# Mutating a minibinder against tryptophanase

The target is tryptophanase from Mycolicibacterium iranicum.

Target sequence: MLESELAWHLADEYGDRFTAADRSTVFVHIGAGDFAEAISFLLEVCARQRISLTAEALASLTEWLRVYDRSADFGAAVARVAG

Starting binder sequence: NKLLSDETVEKLLKLLEEKAGKRISEKDADEHIEKVKKYAEEQGLEIVYVRENGYIFLLTIAVEYKGNYYRVVVLYNKEDGLLQVYVKLVRKLR

The predicted pose of the binder on its target:
């Protein structure tokens, strides 16, 4: 899954659980092409609100960390939402 | 994308400013976004995204102007009615 497709998918799947302001922030990042920033912000919101991600979303995020070499910057964020 | 005149950019900005930062109806947002999109197309600008879901309308336009590549993001949030415009400098072209 492309980084852009992952960002859109997560925003579509989880965005209804966010505040209007947080939802807008995610979609502004996506619209601007800042996909890693959008995913990172989305993960931060999910962690803060204690929203559990599906196993499928976590698998996609894990592959995203590997394929896009994002582990150094975003591995901790993914680990926080995995629990 | 073609080189844009100062007049084209000024007209695009005026159009964006009509509703930027305002709370408007979904119908007015749809009409406004379509108006912006049509103007951009008439000027030969690339439409990067035209997306809608249950929460938002999103339009992203690529603008090459005076040696810079920008993305202009128009976002309408259906929940609170807020239309926002965000301009991102993506890269310098030379």
């Amino acid at each position: 899954m492309l980084e852009s497709e992952l960002a859109w998918h997560l925003a579509d799947e989880y965005g209804d659980r966010f505040t209007a302001a947080d939802r807008s922030t995610v979609f502004v990042h996506i619209g601007a092409g800042d996909f890693a920033e959008a995913i990172s912000f989305l993960l931060e919101v999910c962690a803060r609100q204690r929203i559990s991600l599906t196993a499928e979303a976590l698998a996609s995020l894990t592959e995203w960390l590997r394929v896009y070499d994002r582990s150094a910057d975003f591995g901790a964020a993914v680990a926080r939402v995995a629990g | 994308n073609k080189l844009l005149s100062d007049e084209t950019v000024e007209k695009l900005l005026k159009l964006l400013e009509e509703k930027a930062g305002k709370r408007i109806s979904e119908k007015d947002a749809d009409e406004h976004i379509e108006k912006v999109k049509k103007y951009a197309e008439e000027q030969g600008l690339e439409i990067v995204y035209v997306r809608e879901n249950g929460y938002i309308f999103l339009l992203t336009i690529a603008v090459e102007y005076k040696g810079n590549y920008y993305r202009v993001v128009v976002l309408y949030n259906k929940e609170d009615g807020l239309l926002q415009v965000y301009v991102k400098l993506v890269r310098k072209l030379r």

All structures and effects described here are computed, and none has been confirmed by experiment.

## The central strands and their edges

The first variant combines p.Leu4Ser, in a loop with no steady target contact, and p.Thr60Val, in strand 3, where threonine hydrogen-bonds to the backbone of target Gly31. It should bind about as avidly as the reference, the best design so far, and is set aside. Val60 rests against Gly31 while binder Arg71 gains a hydrogen bond to that backbone, perhaps compensating.

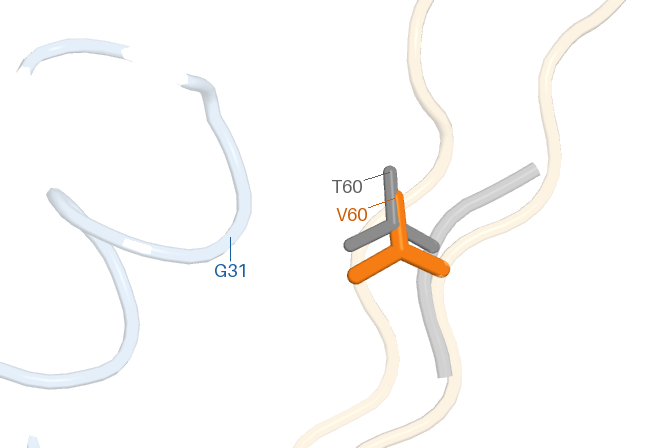
Mutation p.Thr60Val beside target Gly31, with the old side chain gray, the new one orange and target residues blue. The close-ups each come from a single predicted structure, whose polar contacts are dashed; the description keeps to bonds found in a majority of the models.

The next variant pairs p.Asn53Glu in strand 2 with p.Ile56Met in strand 3. The asparagine hydrogen-bonds to target Asp12, and the isoleucine meets target Phe27. The complex is likely looser than with the reference. Met56 reaches further, to target Arg23 and Ser24, but Glu53 brings a negative charge close to Asp12. Repulsion is a plausible cause, though neither mutation is isolated.

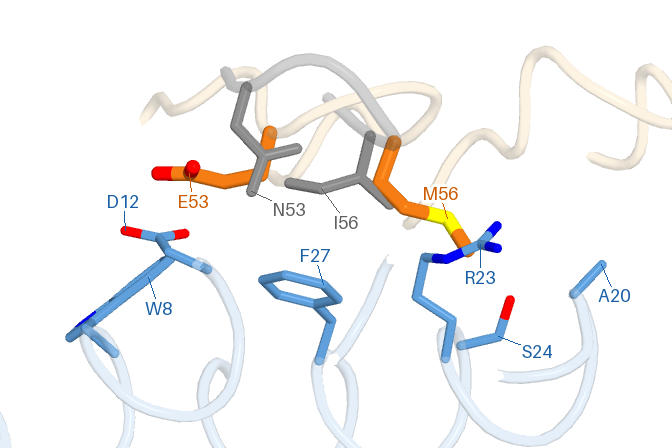
Mutations p.Asn53Glu and p.Ile56Met with target Trp8, Asp12, Arg23, Ser24 and Phe27.

Mutation p.Ile56Val shortens the same side chain against target Phe27. It produces a predicted gain in binding, and this variant becomes the reference. Valine keeps the contact, while binder Arg51 gains a salt bridge to target Glu5 and binder Asn53 meets target Trp8. The smaller residue may let its neighbours settle better.

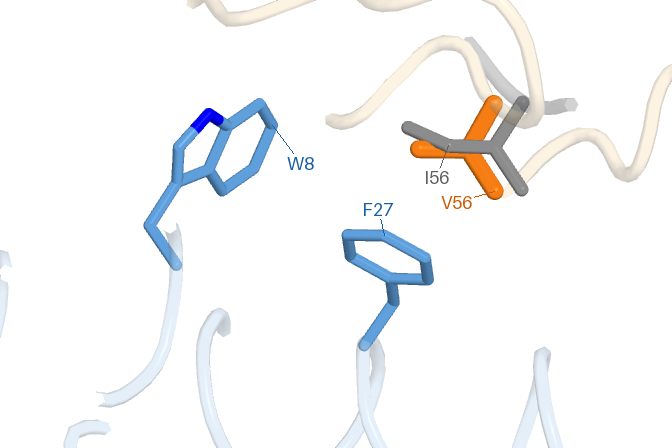
Mutation p.Ile56Val with target Trp8 and Phe27.

Next come p.Tyr49Gln and p.Tyr55Glu. Binder Tyr49, in strand 2, touches target Gly31 and Phe35. Binder Tyr55, in a loop, covers target Asp12, Gly15, Asp16, Arg23 and Phe27, hydrogen-bonding to the backbone of both aspartates. The modelled hold is looser than the reference's. Gln49 finds backbone hydrogen bonds at target Ile30 and Gly31, but Glu55 leaves Phe27 and sits near the like charge of Asp16. Either mutation may be responsible.

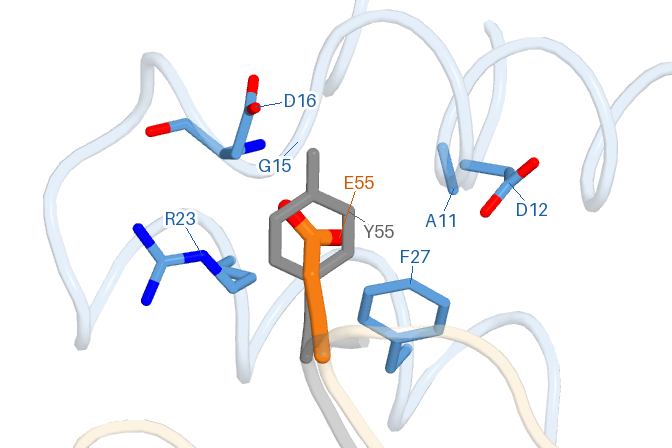
Mutation p.Tyr55Glu with target Asp12, Gly15, Asp16, Arg23 and Phe27.

## The surface around target Gly31

In strand 4, p.Val73Glu replaces a valine lying against target Gly31 and Ala32. The prediction is that it hurts binding greatly. Glutamate hydrogen-bonds to the Ala32 backbone, but binder Tyr55 and Asn77 lose backbone hydrogen bonds elsewhere. Burying a carboxylate against these small, uncharged residues probably costs more than the new bond repays.

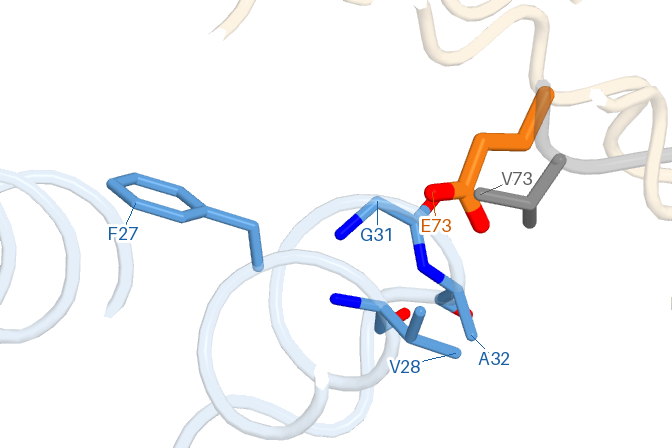
Mutation p.Val73Glu with target Phe27, Val28, Gly31 and Ala32.

Mutation p.Leu58Phe enlarges a strand 3 residue that also faces target Gly31. The binder is expected to grip far more loosely than the reference. The ring adds target Trp8 and Ile30 to its contacts, yet binder Arg51 loses target Glu5 and binder Tyr55 loses target Asp12. A rigid ring may wedge the surfaces apart.

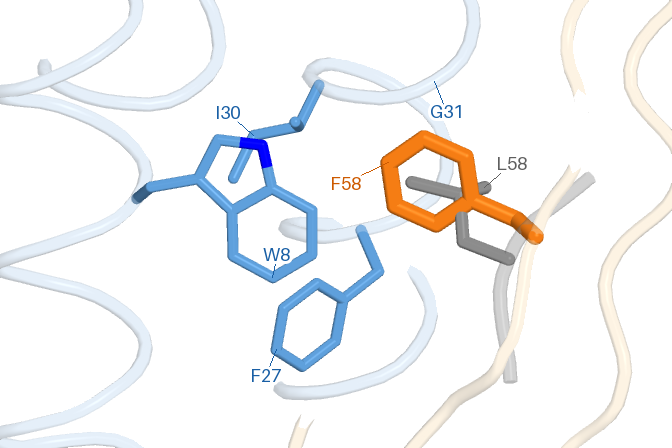
Mutation p.Leu58Phe with target Trp8, Phe27, Ile30 and Gly31.

The pair p.Tyr49Asp and p.Tyr86Ile removes the ring against target Gly31 and Phe35 and a strand 5 ring against target Val28. This mutant should bind less avidly than the reference. Asp49 makes no lasting contact, and Ile86 only grazes Val28. Lost nonpolar coverage is the likely reason, though the share of each position is unknown.

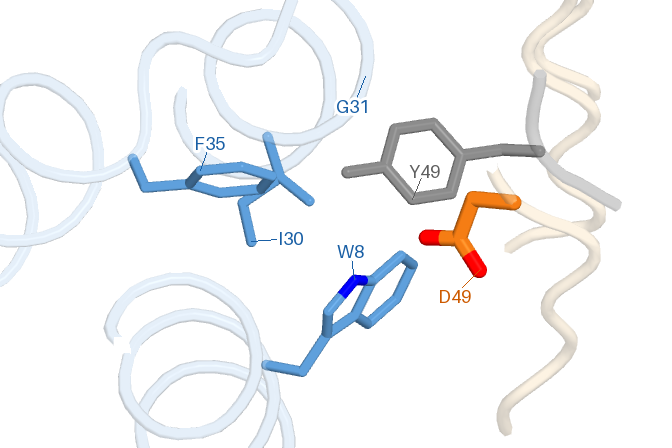
Mutation p.Tyr49Asp with target Trp8, Ile30, Gly31 and Phe35.

## The loop at position 55 and the flanking strands

Mutation p.Tyr55Leu replaces the loop tyrosine that spans target Asp12 to Phe27 and bonds to the target's backbone. The complex is likely tighter, and this variant becomes the reference. Leucine gives up those hydrogen bonds but still touches target Gly15, Asp16, Arg23 and Phe27, and binder Gln84 gains a hydrogen bond to target Ser24. A compact nonpolar group seems to suit this patch better.

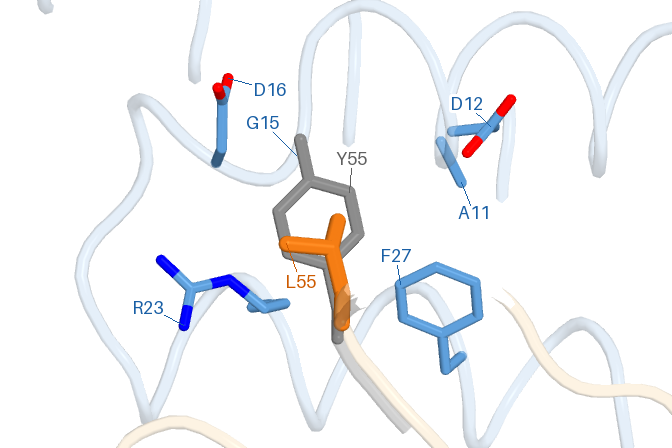
Mutation p.Tyr55Leu with target Asp12, Gly15, Asp16, Arg23 and Phe27.

Mutation p.Leu55Ile alters that leucine, while p.Arg51Met replaces a strand 2 arginine that pairs with target Glu5 and leans on target Trp8. Together they produce a predicted loss in binding. Met51 keeps Trp8 without the salt bridge, and Ile55 no longer reaches target Asp16. Branching nearer the backbone may fit the loop poorly, but the effects cannot be separated.

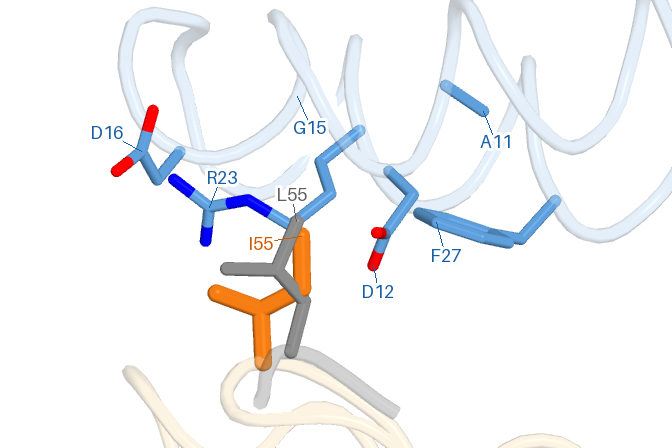
Mutation p.Leu55Ile with target Gly15, Asp16, Arg23 and Phe27.

In strand 4, p.Leu75Phe enlarges a residue seated against target Ser24 and Phe27. The computed hold is far looser than the reference's. The ring trades Phe27 for target Val28, and the hydrogen bonds from binder Asn77 and Gln84 to target Ala20 and Ser24 disappear. Its bulk probably displaces these polar neighbours.

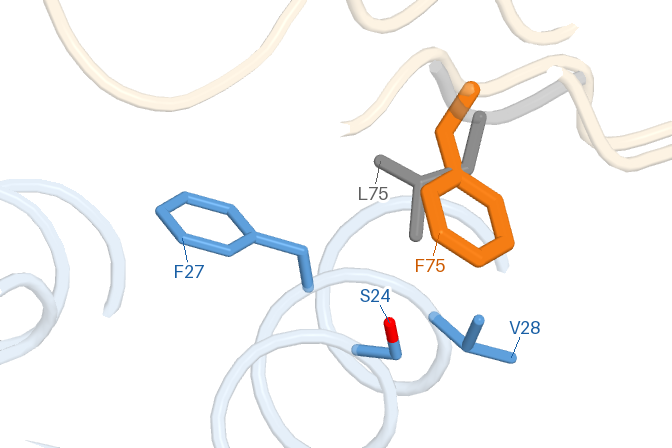
Mutation p.Leu75Phe with target Ser24, Phe27 and Val28.

Mutation p.Leu58Met returns to the leucine over target Gly31. It appears binding-neutral in the prediction, so leucine stays. Methionine spreads to target Trp8, Phe27 and Ile30 without benefit. Its flexible chain presumably adapts to a space that phenylalanine strains.

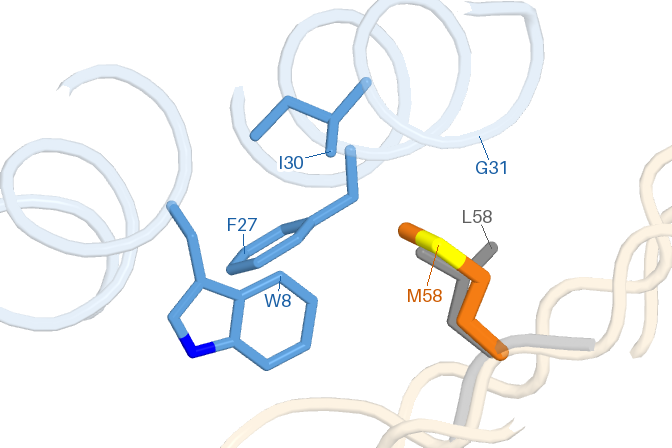
Mutation p.Leu58Met with target Trp8, Phe27, Ile30 and Gly31.

## Salt bridges and the rim

Mutation p.Glu79Met removes a strand 4 salt bridge to target Arg23. The binder is expected to grip about as tightly as the reference, and glutamate is retained. Methionine lies against target Asp16 and Arg23, while binder Asn77 loses its hydrogen bonds. The ion pair may be worth little, or the new packing may offset the losses.

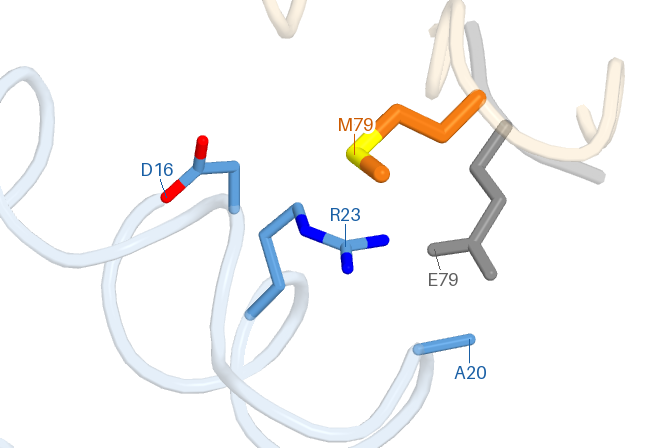
Mutation p.Glu79Met with target Asp16, Ala20 and Arg23.

With p.Tyr86Lys, the ring against target Val28 gives way to a long, charged chain. The mutant should bind much as the reference does and is not kept. Lysine still touches Val28, probably through its methylene groups, so the ring seems dispensable.

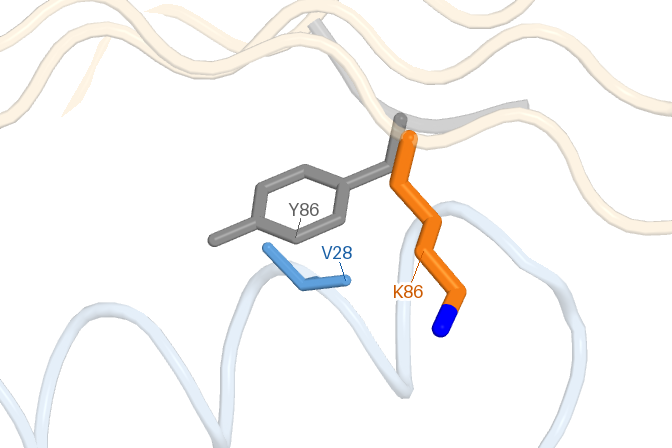
Mutation p.Tyr86Lys beside target Val28.

Mutation p.Arg51Lys conserves the charge of the residue that contacts target Glu5 and Trp8. The complex is likely no different in strength from the reference. Lysine stays against Trp8 but forms no salt bridge, suggesting that the bridge contributes little.

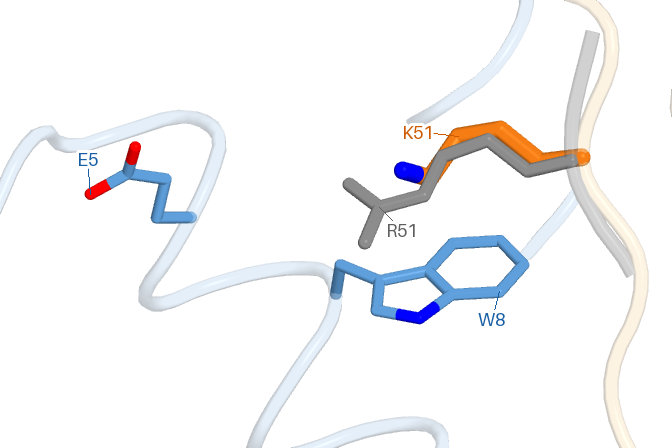
Mutation p.Arg51Lys with target Glu5 and Trp8.

Mutation p.Arg51Leu removes the charge facing target Glu5 altogether. It produces no net change in predicted binding, and arginine remains. Leucine also rests on target Trp8, so a suitably shaped hydrocarbon chain appears to suffice.

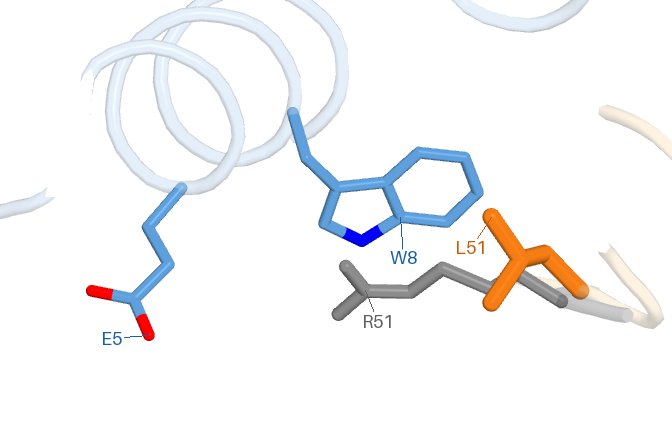
Mutation p.Arg51Leu with target Glu5 and Trp8.

## Strands 4 and 5 and their neighbours

The next variant combines p.Asn77Gln and p.Val90Ile. The strand 4 asparagine hydrogen-bonds to target Ser24 and the backbone of target Ala20, while the strand 5 valine has no steady contact. The modelled hold is firmer, and this variant becomes the reference. Gln77 bonds to the backbone of both residues and lies along target Arg23 and Ser24, and Ile90 reaches target Ala32. Added length may help at either position or both.

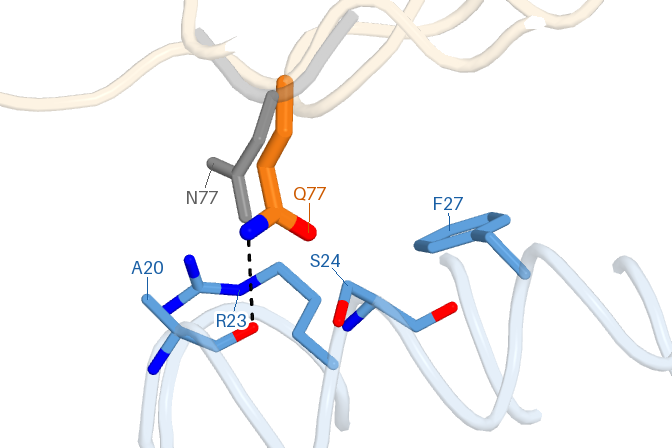
Mutation p.Asn77Gln with target Ala20, Arg23, Ser24 and Phe27.

Mutation p.Tyr86Phe removes the hydroxyl from a ring that now touches target Ser24. The prediction is binding-neutral, and tyrosine stays. Phenylalanine makes the same contact, so the hydroxyl probably adds little.

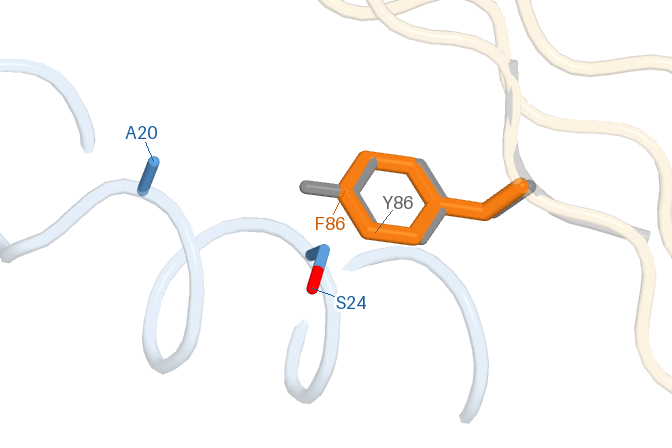
Mutation p.Tyr86Phe with target Ala20 and Ser24.

The pair p.Asn53Thr and p.Gln77Asp replaces two amides, the first bonded to target Asp12 and the second to the backbone of target Ala20 and Ser24. The binder is expected to grip more loosely than the reference. Thr53 still touches target Trp8 and Asp12, and Asp77 forms a salt bridge with target Arg23, but the amides' hydrogen bonds are gone. The ion pair apparently cannot replace them, although neither loss is isolated.

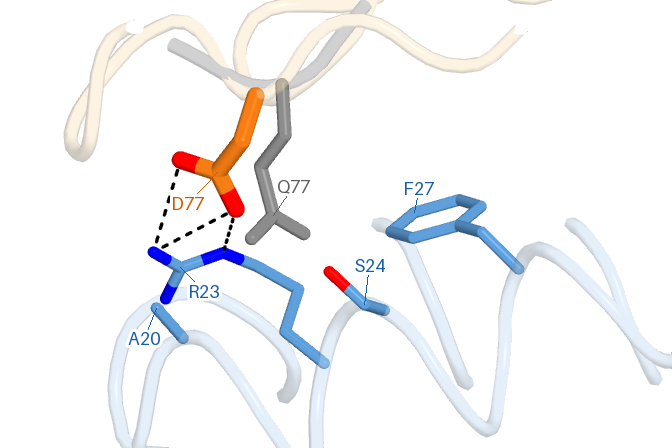
Mutation p.Gln77Asp with target Ala20, Arg23, Ser24 and Phe27.

Mutation p.Arg51Ile again replaces the arginine against target Glu5 and Trp8. This mutant should bind far less avidly than the reference. Isoleucine keeps Trp8, but binder Leu55 loses target Gly15 and Phe27, and binder Tyr49 loses target Ile30. Since leucine is tolerated here, albeit in an earlier reference, the lost charge is an unlikely cause. Branching at the beta carbon may instead shift this edge of the binder.

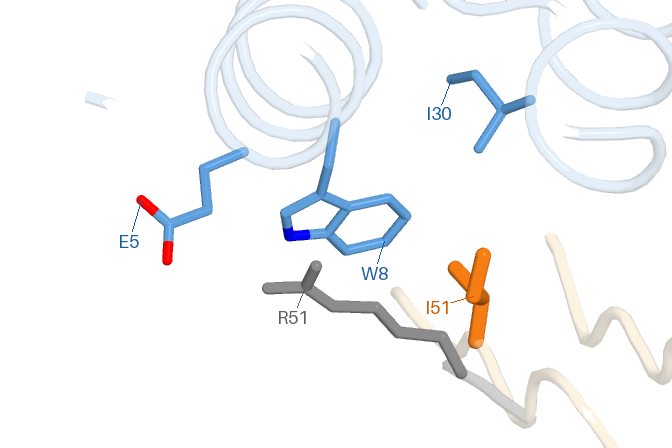
Mutation p.Arg51Ile with target Glu5, Trp8 and Ile30.

## What the target asks of a binder

The best design carries p.Tyr55Leu, p.Ile56Val, p.Asn77Gln and p.Val90Ile. It is predicted to bind far better than the starting design, and its interface is modelled with confidence.

Final binder sequence: NKLLSDETVEKLLKLLEEKAGKRISEKDADEHIEKVKKYAEEQGLEIVYVRENGLVFLLTIAVEYKGNYYRVVVLYQKEDGLLQVYVKLIRKLR

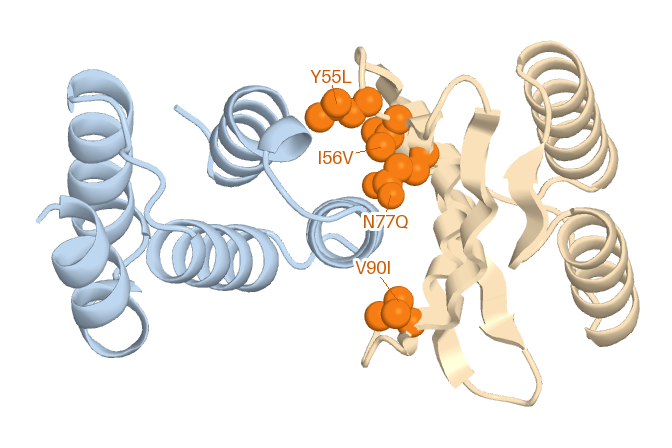
The final complex, with the target pale blue, the binder pale orange and side chains that differ from the start as orange spheres.

The predictions favor modestly sized nonpolar side chains along the target helix from Ser24 to Ala32. Binder Leu55 and Val56 cover target Phe27, Leu58 and Val73 face target Gly31, and Leu75 meets target Ser24 and Phe27. Methionine also serves at 58, but phenylalanine at 58 or 75 and glutamate at 73 carry large predicted penalties.

Around this core, the predictions favor neutral amides: binder Asn53 against target Asp12, and Gln77 against the backbone of target Ala20 and Ser24, with Ile90 reaching target Ala32. This evidence comes from paired mutations, as does the case for keeping Tyr49 and avoiding acidic residues near target Asp12 and Asp16.

The salt bridges from binder positions 51 and 79 appear optional, and position 86 accepts tyrosine, phenylalanine or lysine. Position 51 can meet target Trp8 with arginine, lysine or leucine, but isoleucine is best avoided. Throughout, the predictions reward a side chain's fit more than the breadth of its contacts.